A glutamate on a loop of the target stands out at this binding site, held by the second binding loop (CDR2) of the starting nanobody. The target is an organic solvent tolerance-like N-terminal domain-containing protein from Bacteroidota.

Target sequence: MKRKLTFLLGLLLCYSLFSKSQTLTSAHFRISDREKGIRSVELNINNTIIIGLNSQGDISYIEEAEGALPDYTSDLEYTDDGGSKLIANQKIEYYDHFDDNKSGKVKWIGGIKIDYNDNFDIHDPKGKIKSIGNIQIKYNNAFDIHDKSGTMKSIGPIQIKYNNVFDIHDPADKVKSIGNVKITYFNAFDAQRLFGKIKSIKGNSKKIYVTK

Starting nanobody: AVQLQASGGGFVQPGGSLRLSCAASGFTFSIFSMGWFRQAPGKEREFVSAISRIGGKTYYADSVKGRFTISRDNSKNTVYLQMNSLRAEDTATYYCAAGFGFAGFLSSDNEDLYWGQGTQVTVSS

All structures and binding effects here are computed, not measured. Numbering runs sequentially along each chain rather than following an antibody scheme. Each mutant is made from, and compared with, the parent sequence: the best nanobody so far.

## G101S

G101 in CDR3 grazes target E42, Y61 and E63. What does G101S do?

Prediction: Predicted affinity decreases sharply, and no reliable binding pose emerges. The loop may need glycine's small size or backbone freedom.

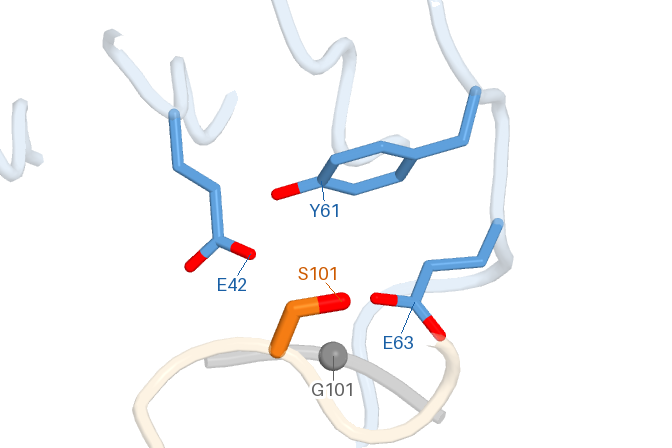
G101S near target E42, Y61 and E63, with the old residue gray, the new one orange and the target blue. Here and below, any dashes link polar atoms that lie close in one sampled model; only those that persist from model to model count as bonds in the text.

## S52K and Y114K

S52 in CDR2 hydrogen-bonds to target E66, the loop glutamate. Y114 in CDR3 rests against target R30 and K212 and bonds to the latter's backbone. How do S52K and Y114K fare together?

Prediction: There is a large decrease in predicted affinity, with no dependable pose. Lysine may crowd position 52 or meet like charges at 114, but neither change is isolated.

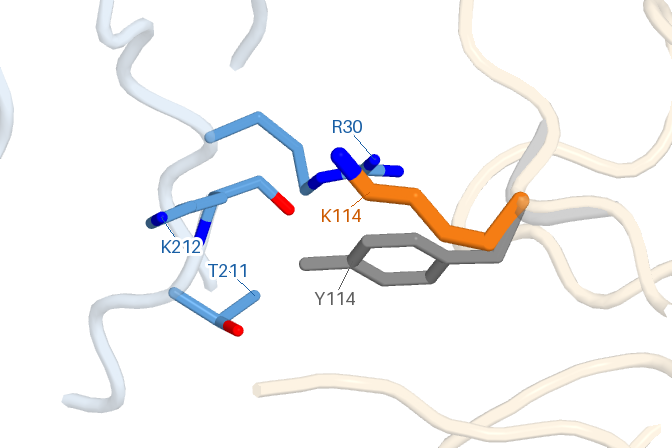
Y114K laid onto the parent's pose, beside target R30, T211 and K212.

## G56R

G56 in CDR2 hydrogen-bonds to target E66 through its backbone. What follows from G56R?

Prediction: Predicted affinity is about the same, so the parent sequence stays. The pose shifts, and R56 keeps the bond while also lying against target E66 and bonding to its backbone. Extra contacts need not bring a gain.

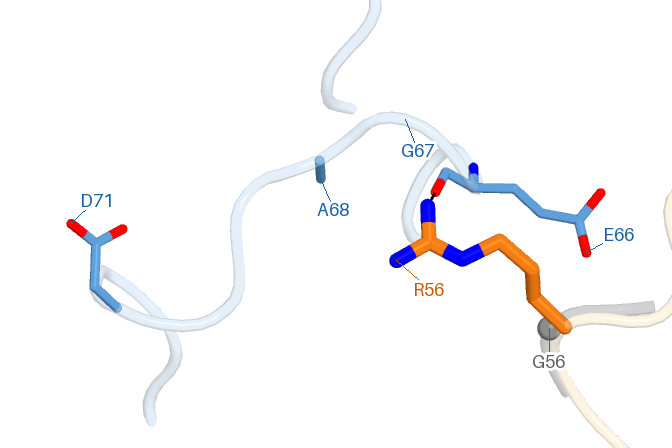
G56R with target E66, G67 and D71.

## F102I, A103L and D112E

In CDR3, the F102 backbone bonds to target E63, and A103 lies against target Y61 and K85. D112 makes a backbone hydrogen bond to target R30 and a salt bridge with target R39. What happens with F102I, A103L and D112E?

Prediction: The mutant shows a steep decrease in predicted affinity and cannot be placed reliably. Each change keeps its chemical class, so altered shape or length is the likelier cause.

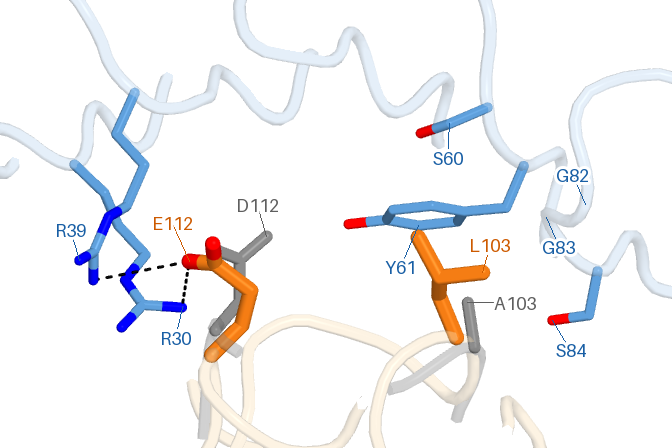
A103L and D112E among target R30, R39 and Y61.

## F27S, G56R and F100R

F27 in CDR1 brushes target Y209, G56 bonds to target E66, and F100 in CDR3 sits against target H28, R30 and E42. What comes of F27S, G56R and F100R?

Prediction: Predicted affinity decreases greatly, leaving the pose uncertain. Since G56R alone is neutral, suspicion falls on losing a ring: F100 covers target surface, and F27 may support its own loop.

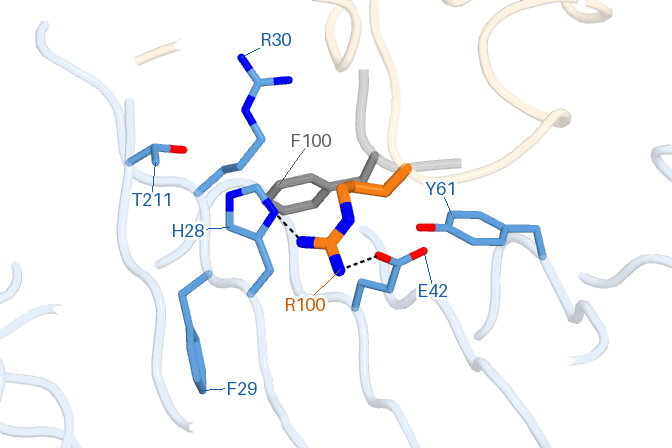
F100R beside target H28, R30 and E42.

## L106M

L106 in CDR3 touches target L76 and K85, and its backbone bonds to target Y78. Does L106M make a difference?

Prediction: Predicted affinity holds level, and the change is set aside. M106 has no lasting target contact, while binder F100 gains one with target T211. The leucine's contacts appear dispensable.

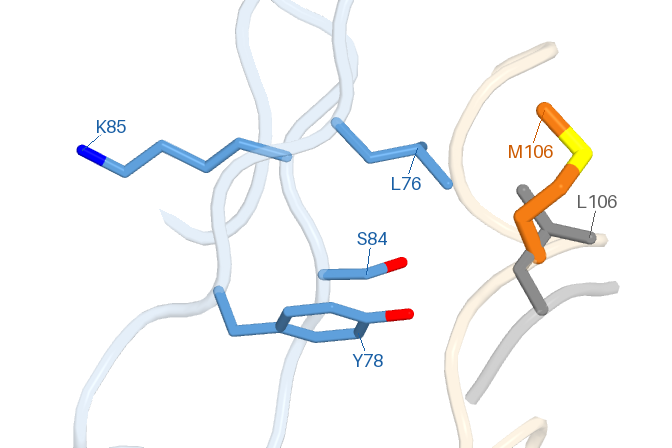
L106M near target L76, Y78 and K85.

## R53V

R53 in CDR2 forms a salt bridge with target E42 and a backbone hydrogen bond to target E66. What is the effect of R53V?

Prediction: A large decrease in predicted affinity follows, without a trustworthy pose. Short, uncharged valine cannot form the salt bridge, which probably anchors the loop on this acidic patch.

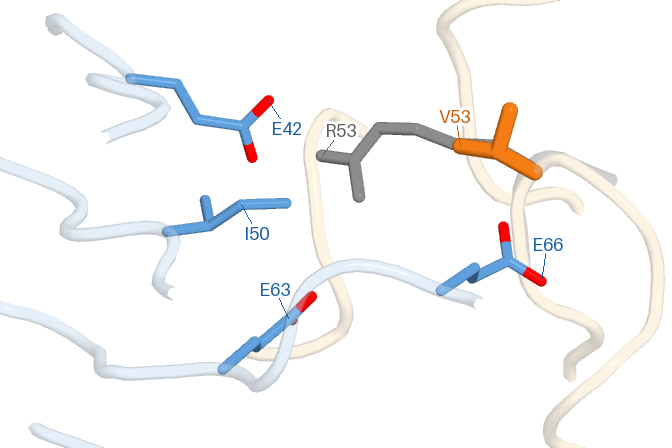
R53V laid onto the parent's pose, near target E42, E63 and E66.

## L106M and Y114W

L106 lies against target L76 and K85, and Y114 against target R30 and K212. How does L106M fare alongside Y114W?

Prediction: Predicted affinity increases, and both changes enter the parent sequence. M106 touches target L76 and Y78. W114 keeps the tyrosine's contacts and also reaches target T211. As L106M alone is neutral, the broader ring probably supplies the gain.

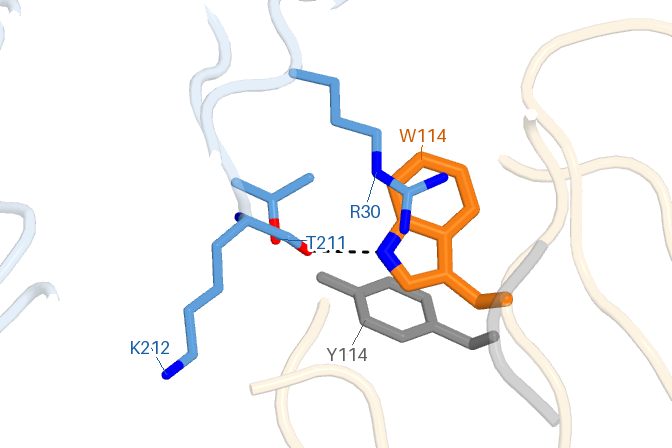
Y114W with target R30, T211 and K212.

## G104Y

G104 in CDR3 only skims target S84. What does G104Y bring?

Prediction: Predicted affinity hardly moves, and glycine stays. Y104 hydrogen-bonds to target S60 and leans on it and target Y61, while binder R53 gains a salt bridge with target E63. These additions do not explain the flat result.

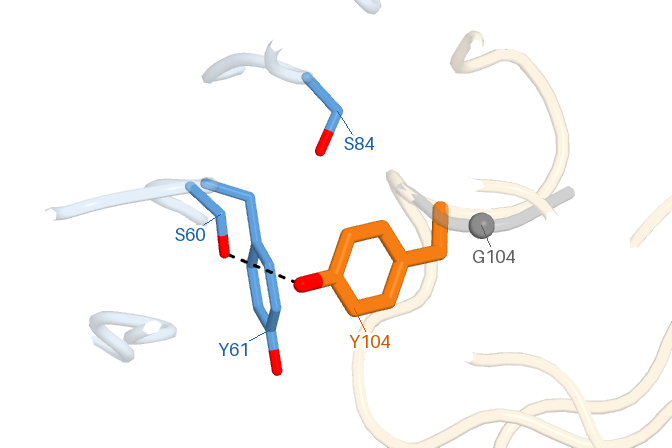
G104Y beside target S60, Y61 and S84.

## G56R, F102L and G104Y

The backbones of G56 and F102 bond to target E66 and E63 respectively, and G104 lies near target S84. What if G56R, F102L and G104Y are combined?

Prediction: With predicted affinity essentially unchanged, the parent sequence stands. Both backbone bonds persist, R56 adds contact with target E66, and Y104 meets target S60 and Y61, again without evident benefit.

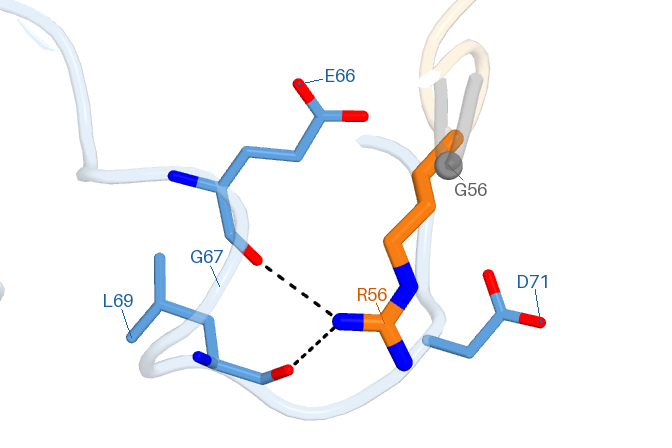
G56R near target E66, G67 and L69.

## F102L

F102 engages target E63 through a backbone hydrogen bond. What does F102L do on its own?

Prediction: This change increases predicted affinity and is carried forward. L102 makes the same bond, so the contacts explain neither the gain nor its absence when G56R and G104Y are present.

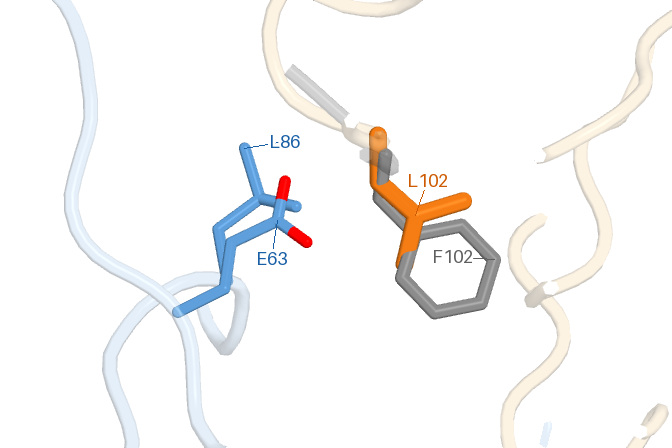
F102L with target E63 and L86.

## G56K, T58N and F100S

G56 bonds to target E66, while its CDR2 neighbor T58 has no stable target contact. F100 now spans target H28, F29, R30, E42 and T211. Where do G56K, T58N and F100S lead?

Prediction: Predicted affinity decreases steeply, and no convincing pose is found. Serine cannot cover the same surface as phenylalanine, a plausible cause that also fits the F100R mutant, though neither isolates position 100.

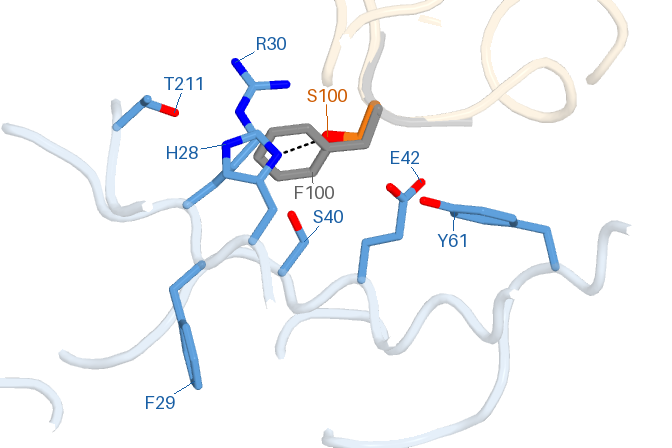
F100S among target H28, F29, R30, E42 and T211.

## G101S in the current parent

The G101 backbone now hydrogen-bonds to target E42. How does G101S behave in this setting?

Prediction: Again the decrease in predicted affinity is large. S101 touches target Y61 instead of bonding to target E42. Binder D112 loses a hydrogen bond to target S40, although the M106 backbone gains one to target Y78. Even a small side chain seems to disturb how CDR3 sits.

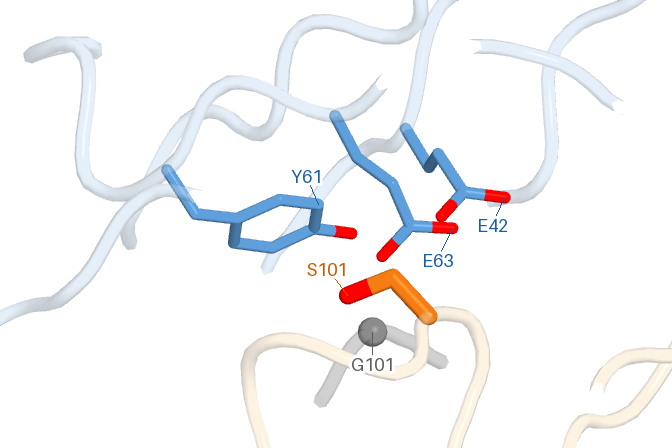
G101S beside target E42, Y61 and E63.

## R53L and Y59E

R53 pairs with target E42 and bonds to target E66, while Y59 in CDR2 now makes no consistent target contact. What results from R53L and Y59E?

Prediction: The pair decreases predicted affinity greatly. L53 merely grazes target E66, and E59 finds no steady partner. The pose shifts, rearranging CDR1 contacts around target Y209, and binder D112 loses a salt bridge with target R30. As with R53V, the missing arginine is the likely cause, though Y59E may contribute.

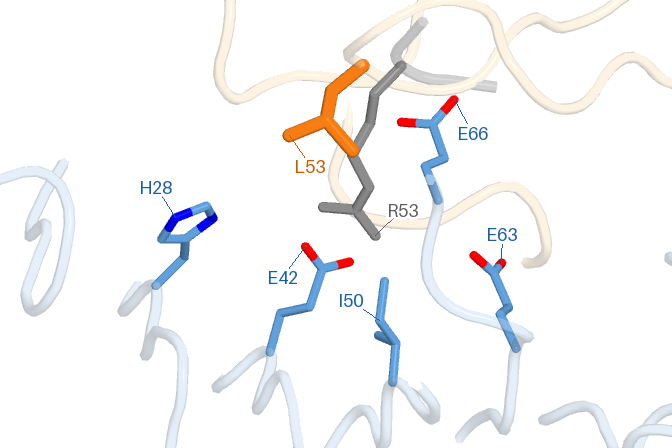
R53L near target E42, E63 and E66.

## T28V, I54Q and G56E

T28 in CDR1 rests on target Y209 and bonds to it through the backbone. I54 in CDR2 does likewise with target E66, which the G56 backbone also holds. What do T28V, I54Q and G56E do?

Prediction: Predicted affinity increases, making this mutant the parent sequence. V28 and Q54 preserve the earlier contacts. E56 keeps its backbone bond, lies against target E66 despite their like charges, and hydrogen-bonds to the backbone of target G67. That bond may help, but no single change can be credited.

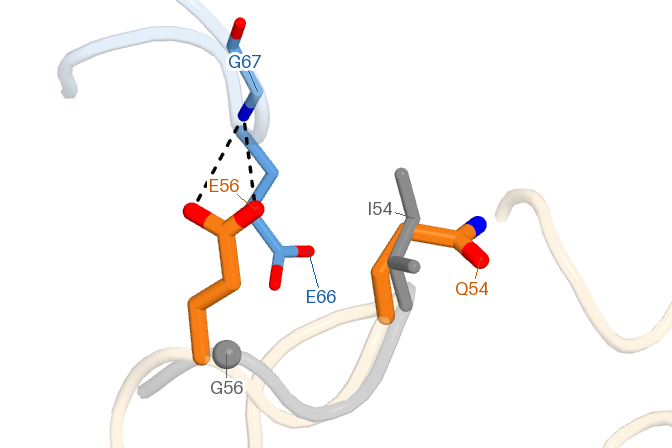
G56E and I54Q with target E66 and G67.

## I31D

I31 in CDR1 nestles against target H28 and Y209. How does I31D compare?

Prediction: Predicted affinity decreases sharply, with no reliable pose, so isoleucine stays. Burying a charge against these rings probably costs favorable contact with water as well as nonpolar packing.

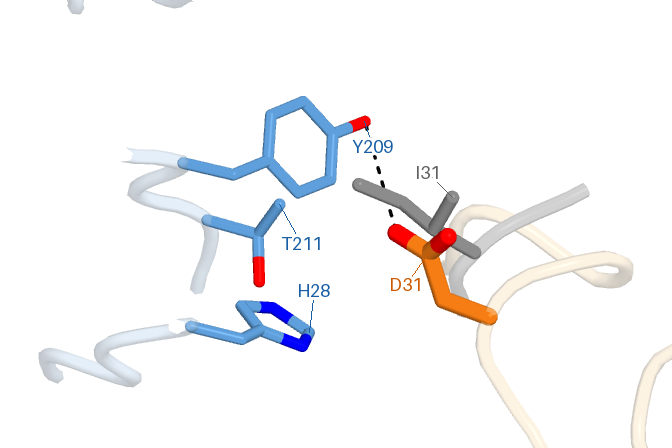
I31D beside target H28, Y209 and T211.

## What does this target want from a binder?

The best design carries T28V, I54Q, G56E, F102L, L106M and Y114W. Its predicted affinity is far above that of the starting nanobody, and its interface is modelled with confidence.

Final sequence: AVQLQASGGGFVQPGGSLRLSCAASGFVFSIFSMGWFRQAPGKEREFVSAISRQGEKTYYADSVKGRFTISRDNSKNTVYLQMNSLRAEDTATYYCAAGFGLAGFMSSDNEDLWWGQGTQVTVSS

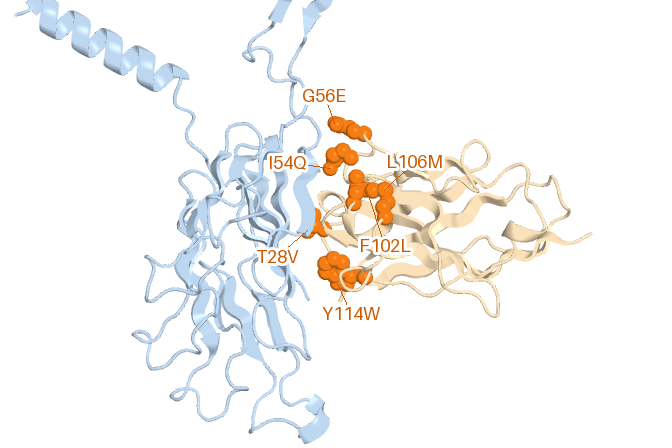
The final complex, with the target pale blue, the binder pale orange and side chains that differ from the start as orange spheres.

The predictions favor a CDR2 that holds target E66 with S52 and the backbone of positions 53 to 56, while R53 pairs with target E42. Position 56 accepts either charge. In CDR1, they favor nonpolar contact with target Y209, supplied by V28, I31 and F32.

In CDR3, they favor phenylalanine at 100 and tryptophan at 114 around target R30 and T211, glycine at 101 and leucine at 102. The best design also keeps a small A103 against target Y61 and an acidic D112 paired with target R30 and R39. Positions 104 and 106 look more tolerant.

The clearest things to avoid are serine at 101, a nonpolar replacement for R53 and aspartate at 31. Removing the F100 ring, placing lysines at 52 and 114, and combining F102I, A103L and D112E also look unfavorable, though that evidence comes only from mutants with several changes.